# Mutating a nanobody against a Pectinatus DUF3783 protein

A lone tryptophan sits in a loop of the target, a DUF3783 domain-containing protein from Pectinatus, at a site that also includes helices and strands. All structures and binding effects described here came from computation, not measurement.

Target sequence: MDKRKEEKILLYNFSDEEYLNQISGIFKALRIQVVILKPEDYCQKIGYLLKLPGFSVVERDEDKDFDFNHEVLVFYNIKNKRLDEVLKKLRNADIEIIYKAVVTPLNRFWSLERLCLSIQKEHGYILEQKSKNE

Starting nanobody (VHH): QLQLVESGGGLVQPGGSLRLSCAASGFIFSIFSFAWVRQPHGKGLEYIATIDNEDDPAYYSDSVKGRFTISRDNAKNTLYLQMNSLKPEDTAMYYCARLGISVLDGYDYKGQGTQVTVSS

Numbering is sequential along each chain, not by an antibody scheme. Each variant was built on and compared with the best design so far, the parent sequence.

## S102→N

S102 lay in CDR3 of the starting nanobody, which could not be placed reliably on the target. When S102→N was evaluated, the binder was predicted to be about as tight as the parent sequence. It still had no dependable pose, and the mutation was set aside.

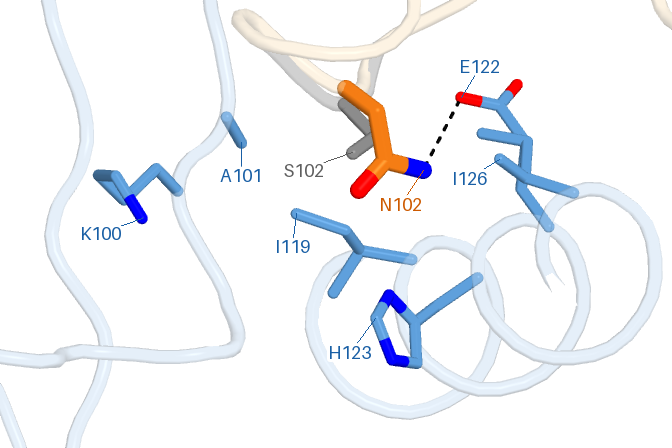
S102→N near target K100, I119 and E122, with the old side chain gray, the new one orange and target residues blue. The close-ups each come from a single predicted structure, whose polar contacts are dashed; only those that persist from model to model count as bonds in the text.

## D52→Y + D56→L

Neither CDR2 aspartate had assignable contacts. With D52→Y + D56→L, predicted binding came out weaker, and the pair was dropped. Two negative charges had given way to larger, more hydrophobic groups, but no reliable pose explained the loss.

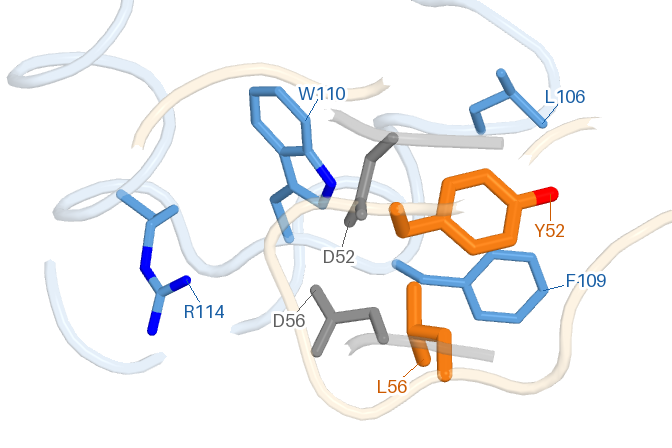
D52→Y + D56→L near target L106, F109, W110 and R114.

## S102→N + D105→F

Both CDR3 residues lacked defined partners. S102→N + D105→F pushed predicted binding upward, giving a new parent sequence. A confident pose emerged: N102 lay against target I119 and hydrogen-bonded through its backbone to E122, while F105 covered target E122, Y125 and I126. Since S102→N alone had changed little, replacing a carboxylate near target E122 with a ring probably made the difference, perhaps with help from N102.

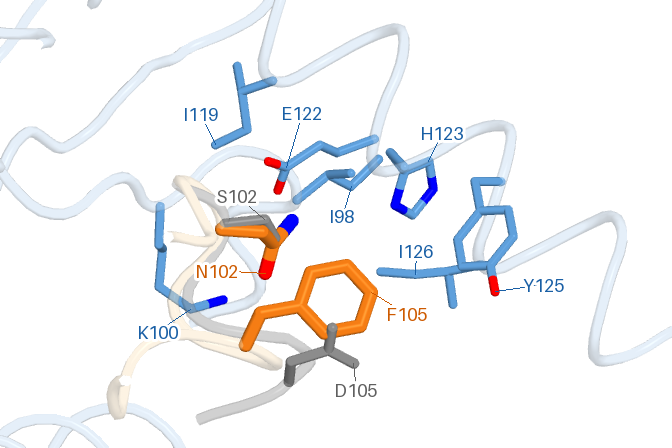
S102→N + D105→F with target I119, E122, Y125 and I126.

## F32→K + L99→H

F32 in CDR1 rested on target Y125, while L99 in CDR3 had no steady contact. The F32→K + L99→H variant's modelled binding fell far below that of the parent sequence, which was retained. The pose became uncertain, possibly through lost aromatic packing, disturbed support for CDR3, or both.

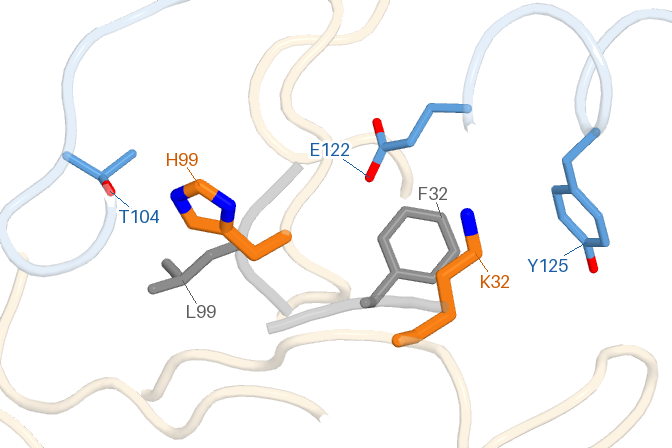
F32→K + L99→H with target T104, E122 and Y125.

## F105→M

The binder's F105 lay across target E122, Y125 and I126. F105→M was predicted to leave the nanobody less able to bind and was discarded. No reliable pose remained, suggesting that a flexible chain could not replace a flat ring on this helix.

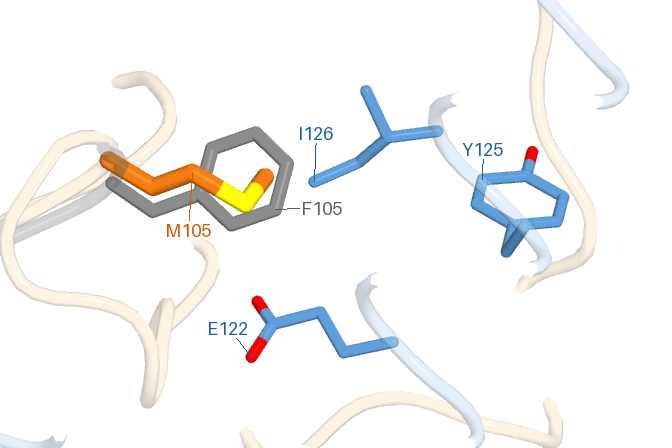
F105→M with target E122, Y125 and I126.

## L99→H + V103→W

In CDR3, L99 had no stable partner, while V103 touched target K100 and shared a backbone hydrogen bond with it. L99→H + V103→W yielded a binder expected to grip far less firmly, and it was dropped. Its placement was uncertain. Tryptophan may have been too bulky beside the strand, but L99→H had now appeared in two large losses and could have been responsible.

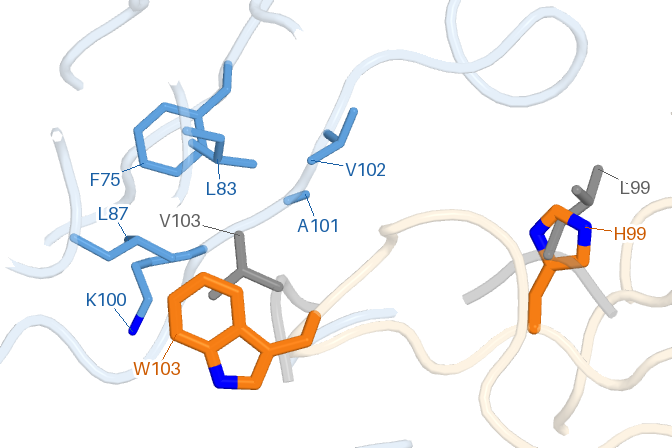
L99→H + V103→W with target F75, L83, L87 and K100.

## S33→Y + T50→M

S33 in CDR1 grazed target L106 and W110, and T50, at the edge of CDR2, grazed target P105 and L106. On evaluation, S33→Y + T50→M was predicted to bind about as tightly as the parent sequence and was not kept. Y33 met target W110, and M50 met target P105 and L106, but fuller contact with this loop brought no apparent net benefit.

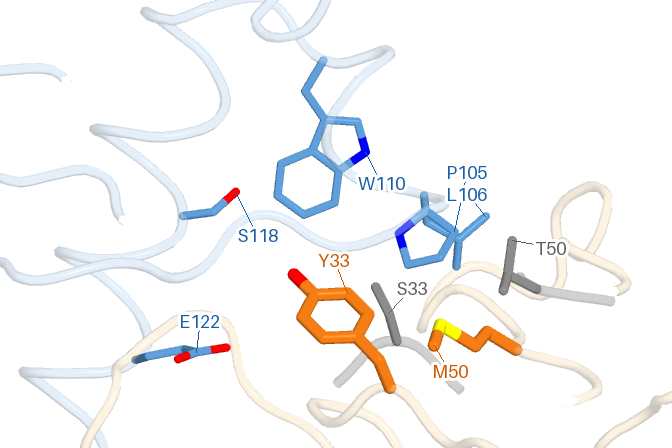
S33→Y + T50→M with target P105, L106 and W110.

## I28→L + I31→L

Both CDR1 isoleucines leaned on target Y125. With I28→L + I31→L, computed binding came out stronger, and both were carried forward. The leucines kept that contact, L28 added a hydrogen bond from its backbone to target Y125, and L31 reached target K121 and E122. Branching farther from the backbone may have suited the helix surface, though neither mutation was tested alone.

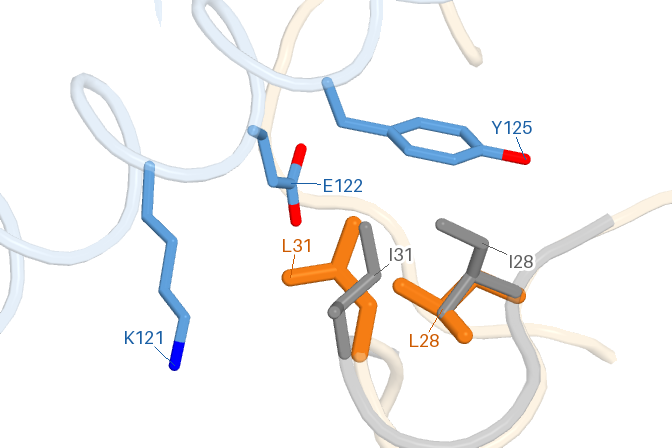
I28→L + I31→L with target K121, E122 and Y125.

## S33→V + Y59→H

Binder S33 brushed target L106 and W110, and Y59, just past the CDR2 loop, touched target F109. S33→V + Y59→H moved predicted binding essentially nowhere, so the parent sequence stood. V33 packed against target L106 and W110, and H59 against L106 and F109. Binder I101 gained target A101, but N102 lost packing with target E122, and F105 with Y125, so the changes may have cancelled.

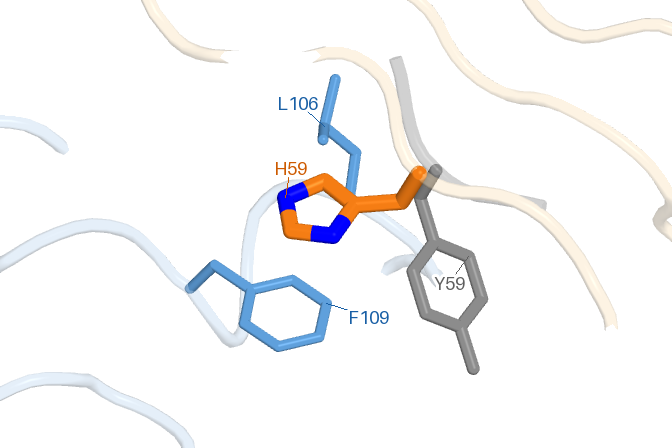
Y59→H with target L106 and F109.

## G100→T + F105→Y

In CDR3, G100 skimmed target V102, T104 and E122, while F105 covered target E122, Y125 and I126. The G100→T + F105→Y variant outperformed the parent sequence in predicted binding and replaced it. T100 packed against target E122, and Y105 sat on target H123 and I126, hydrogen-bonding to the histidine. Among other shifts, binder N102 bonded to the target's I98 backbone and V103 reached target V102, while Y59 lost target F109. The added hydroxyl, a stiffer loop without glycine, or both could explain the gain.

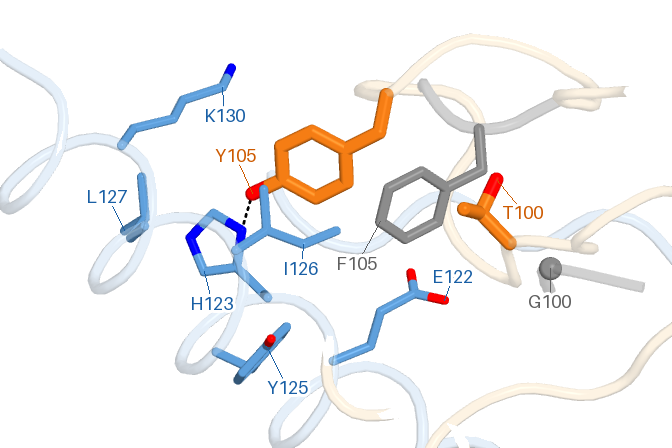
G100→T + F105→Y with target E122, H123 and I126.

## I101→L

I101 in CDR3 paired its backbone with target V102 and nestled among target W110, S118, I119 and E122. I101→L was predicted to leave the nanobody better able to bind and was adopted. Leucine kept all those partners except E122. Binder N102 gained a hydrogen bond to the target's K100 backbone, and Y107 reached target N80 and D84, suggesting that leucine's shape let the whole loop settle better.

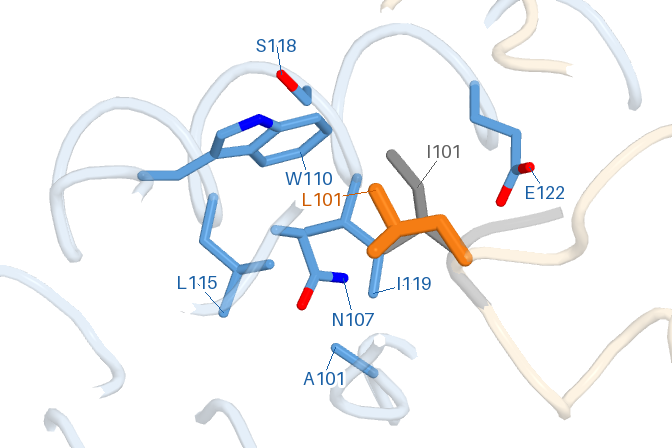
I101→L with target W110, S118, I119 and E122.

## L101→V

Binder L101 lay against target W110, S118 and I119. L101→V yielded a binder modelled to grip far less firmly, so leucine stayed. The pose was no longer dependable, probably because the shorter valine underfilled this pocket.

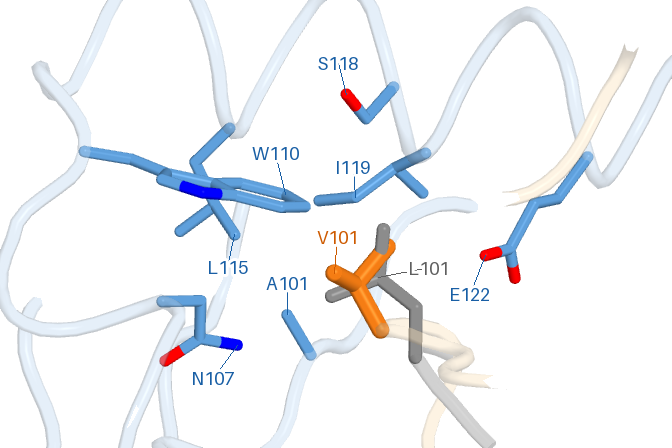
L101→V with target W110, L115, S118 and I119.

## D52→N + Y59→W

Binder D52 touched target L106, hydrogen-bonded to W110 and formed a salt bridge with R114; binder Y59 rested on target P105 and L106. Evaluation of D52→N + Y59→W predicted a looser binder, which was not kept. N52 retained the packing but neither polar link, and W59 touched only target P105. Binder L101 also shifted from target W110 to L115. The lost charge pair was a plausible cause, though it was not isolated.

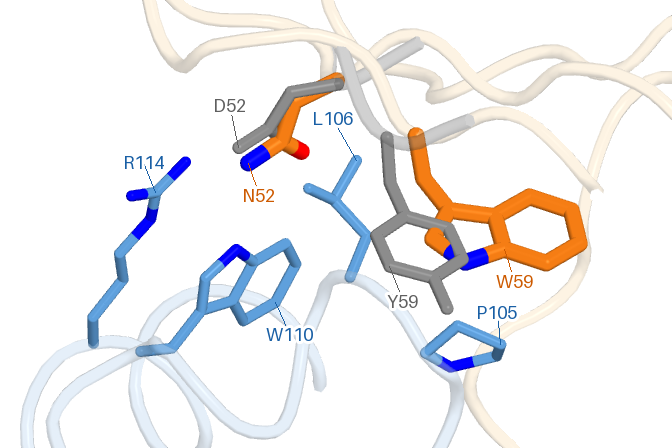
D52→N + Y59→W with target P105, L106, W110 and R114.

## Y59→L

The binder's Y59 ring lay on target P105 and L106. With Y59→L, predicted binding came out weaker, and tyrosine stayed. Leucine kept both partners and added target F109, but binder D52, V103 and Y107 lost packing with target W110, F75 and D84, respectively. Tyrosine may have helped seat the wider interface.

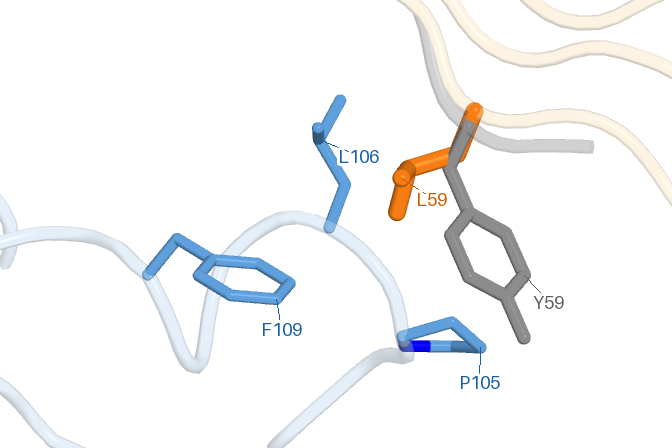
Y59→L with target P105, L106 and F109.

## N53→L + Y105→R

N53 in CDR2 only brushed target W110 and R114, whereas Y105 engaged target H123 and I126. N53→L + Y105→R pushed computed binding sharply downward and was rejected. No trustworthy pose remained. Losing the ring was a likely cause, as with F105→M, although N53→L may have contributed.

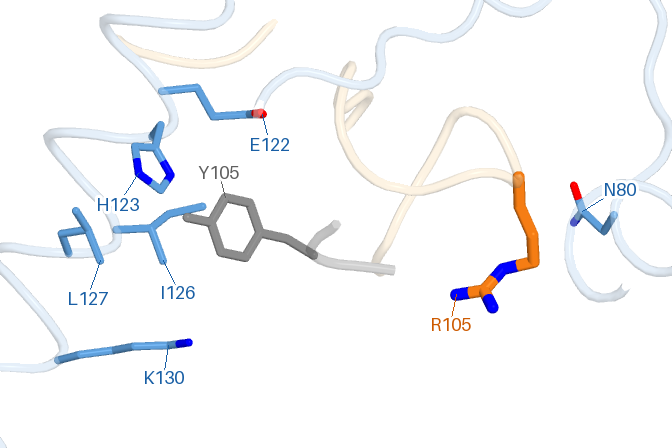
Y105→R, laid onto the earlier design's pose, with target E122, H123, I126 and K130.

## L101→V + L104→E

Binder L101 sat among target W110, S118 and I119, while L104 lightly touched target I98, K100 and H123. The L101→V + L104→E variant greatly underperformed the parent sequence in predicted binding and was dropped. It could not be placed reliably. L101→V alone had done the same, so the glutamate's effect remained unknown.

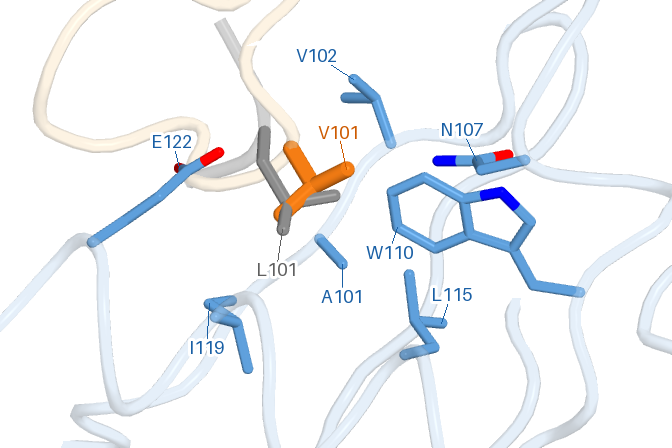
L101→V with target V102, W110, L115 and I119.

## S33→E + N102→L

Binder S33 had no consistent contact, while N102 hydrogen-bonded to the target backbone at I98 and K100 and also met I119 and E122. S33→E + N102→L was expected to leave the nanobody far less able to bind and was discarded. The pose became unreliable. Leucine's side chain cannot form hydrogen bonds, which probably mattered, though the new charge at position 33 may also have hurt.

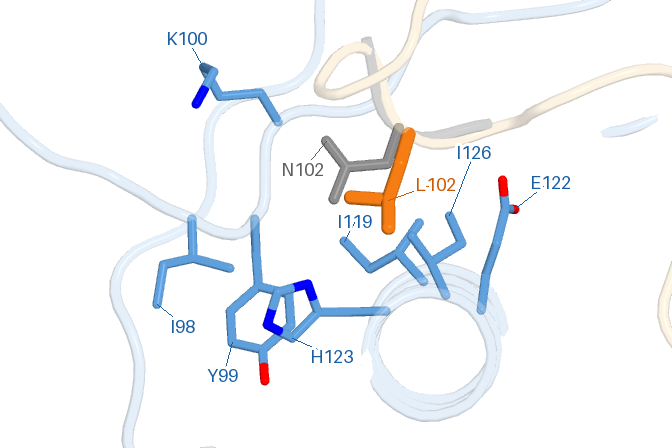
N102→L with target I98, K100, I119 and E122.

## P57→A + V103→I

P57 in CDR2 grazed target L106, and V103 occupied a pocket lined by target F75, L83, L87, K100 and V102. P57→A + V103→I yielded a binder predicted to grip more firmly, and both mutations were kept. Each position retained its partners, while binder D52 lost packing with target W110. The contacts did not explain the gain; isoleucine may have filled the pocket better, or alanine may have relaxed CDR2.

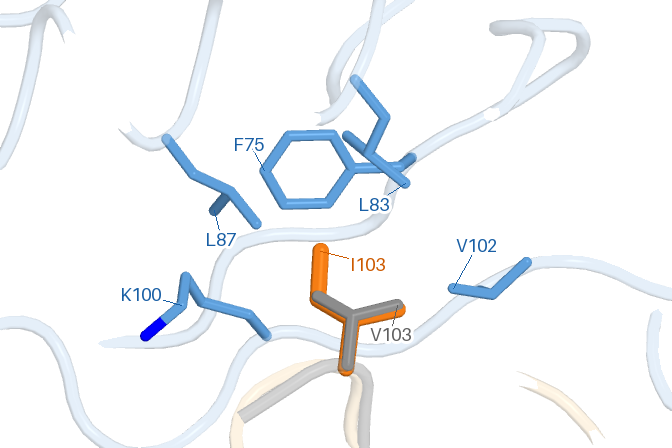
V103→I with target F75, L83, L87, K100 and V102.

## The resulting design

The best design carried I28→L + I31→L + P57→A + G100→T + I101→L + S102→N + V103→I + D105→Y. It had a confidently modelled interface and was predicted to bind far better than the start.

Final sequence: QLQLVESGGGLVQPGGSLRLSCAASGFLFSLFSFAWVRQPHGKGLEYIATIDNEDDAAYYSDSVKGRFTISRDNAKNTLYLQMNSLKPEDTAMYYCARLTLNILYGYDYKGQGTQVTVSS

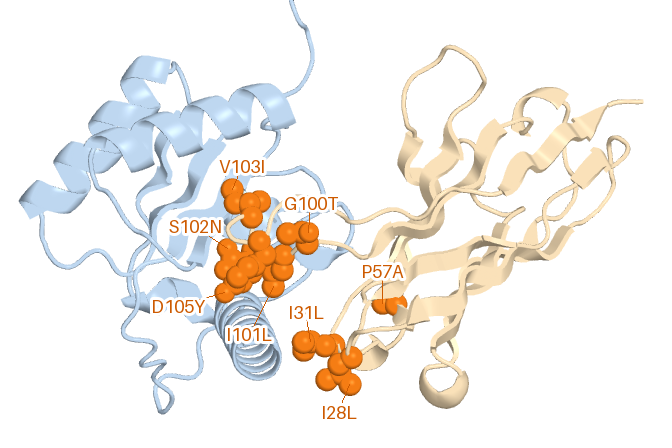
The whole final complex, with the target pale blue, the binder pale orange and side chains that differ from the start as orange spheres.

## What this target wants from a binder

The predictions favored a CDR3 whose backbone paired with the target strand at K100 and V102. Its preferred side chains were leucine at 101 against target W110 and I119, asparagine at 102 for backbone hydrogen bonds, a branched aliphatic residue at 103 for the target's F75 pocket, and an aromatic ring at 105, where tyrosine bonded to target H123.

Around that core, binder L28, L31 and F32 supplied hydrophobic packing on target Y125, the acidic D52 and E54 paired with target R114, and Y59 covered target P105 and L106. Extra bulk at binder positions 33 and 50 brought no evident gain.

The predictions disfavored valine at binder position 101, methionine at 105 and leucine at 59. Removing the charge of D52, or introducing K32, H99, L102, W103 or R105, also looked unfavorable, though each was tested only alongside another mutation.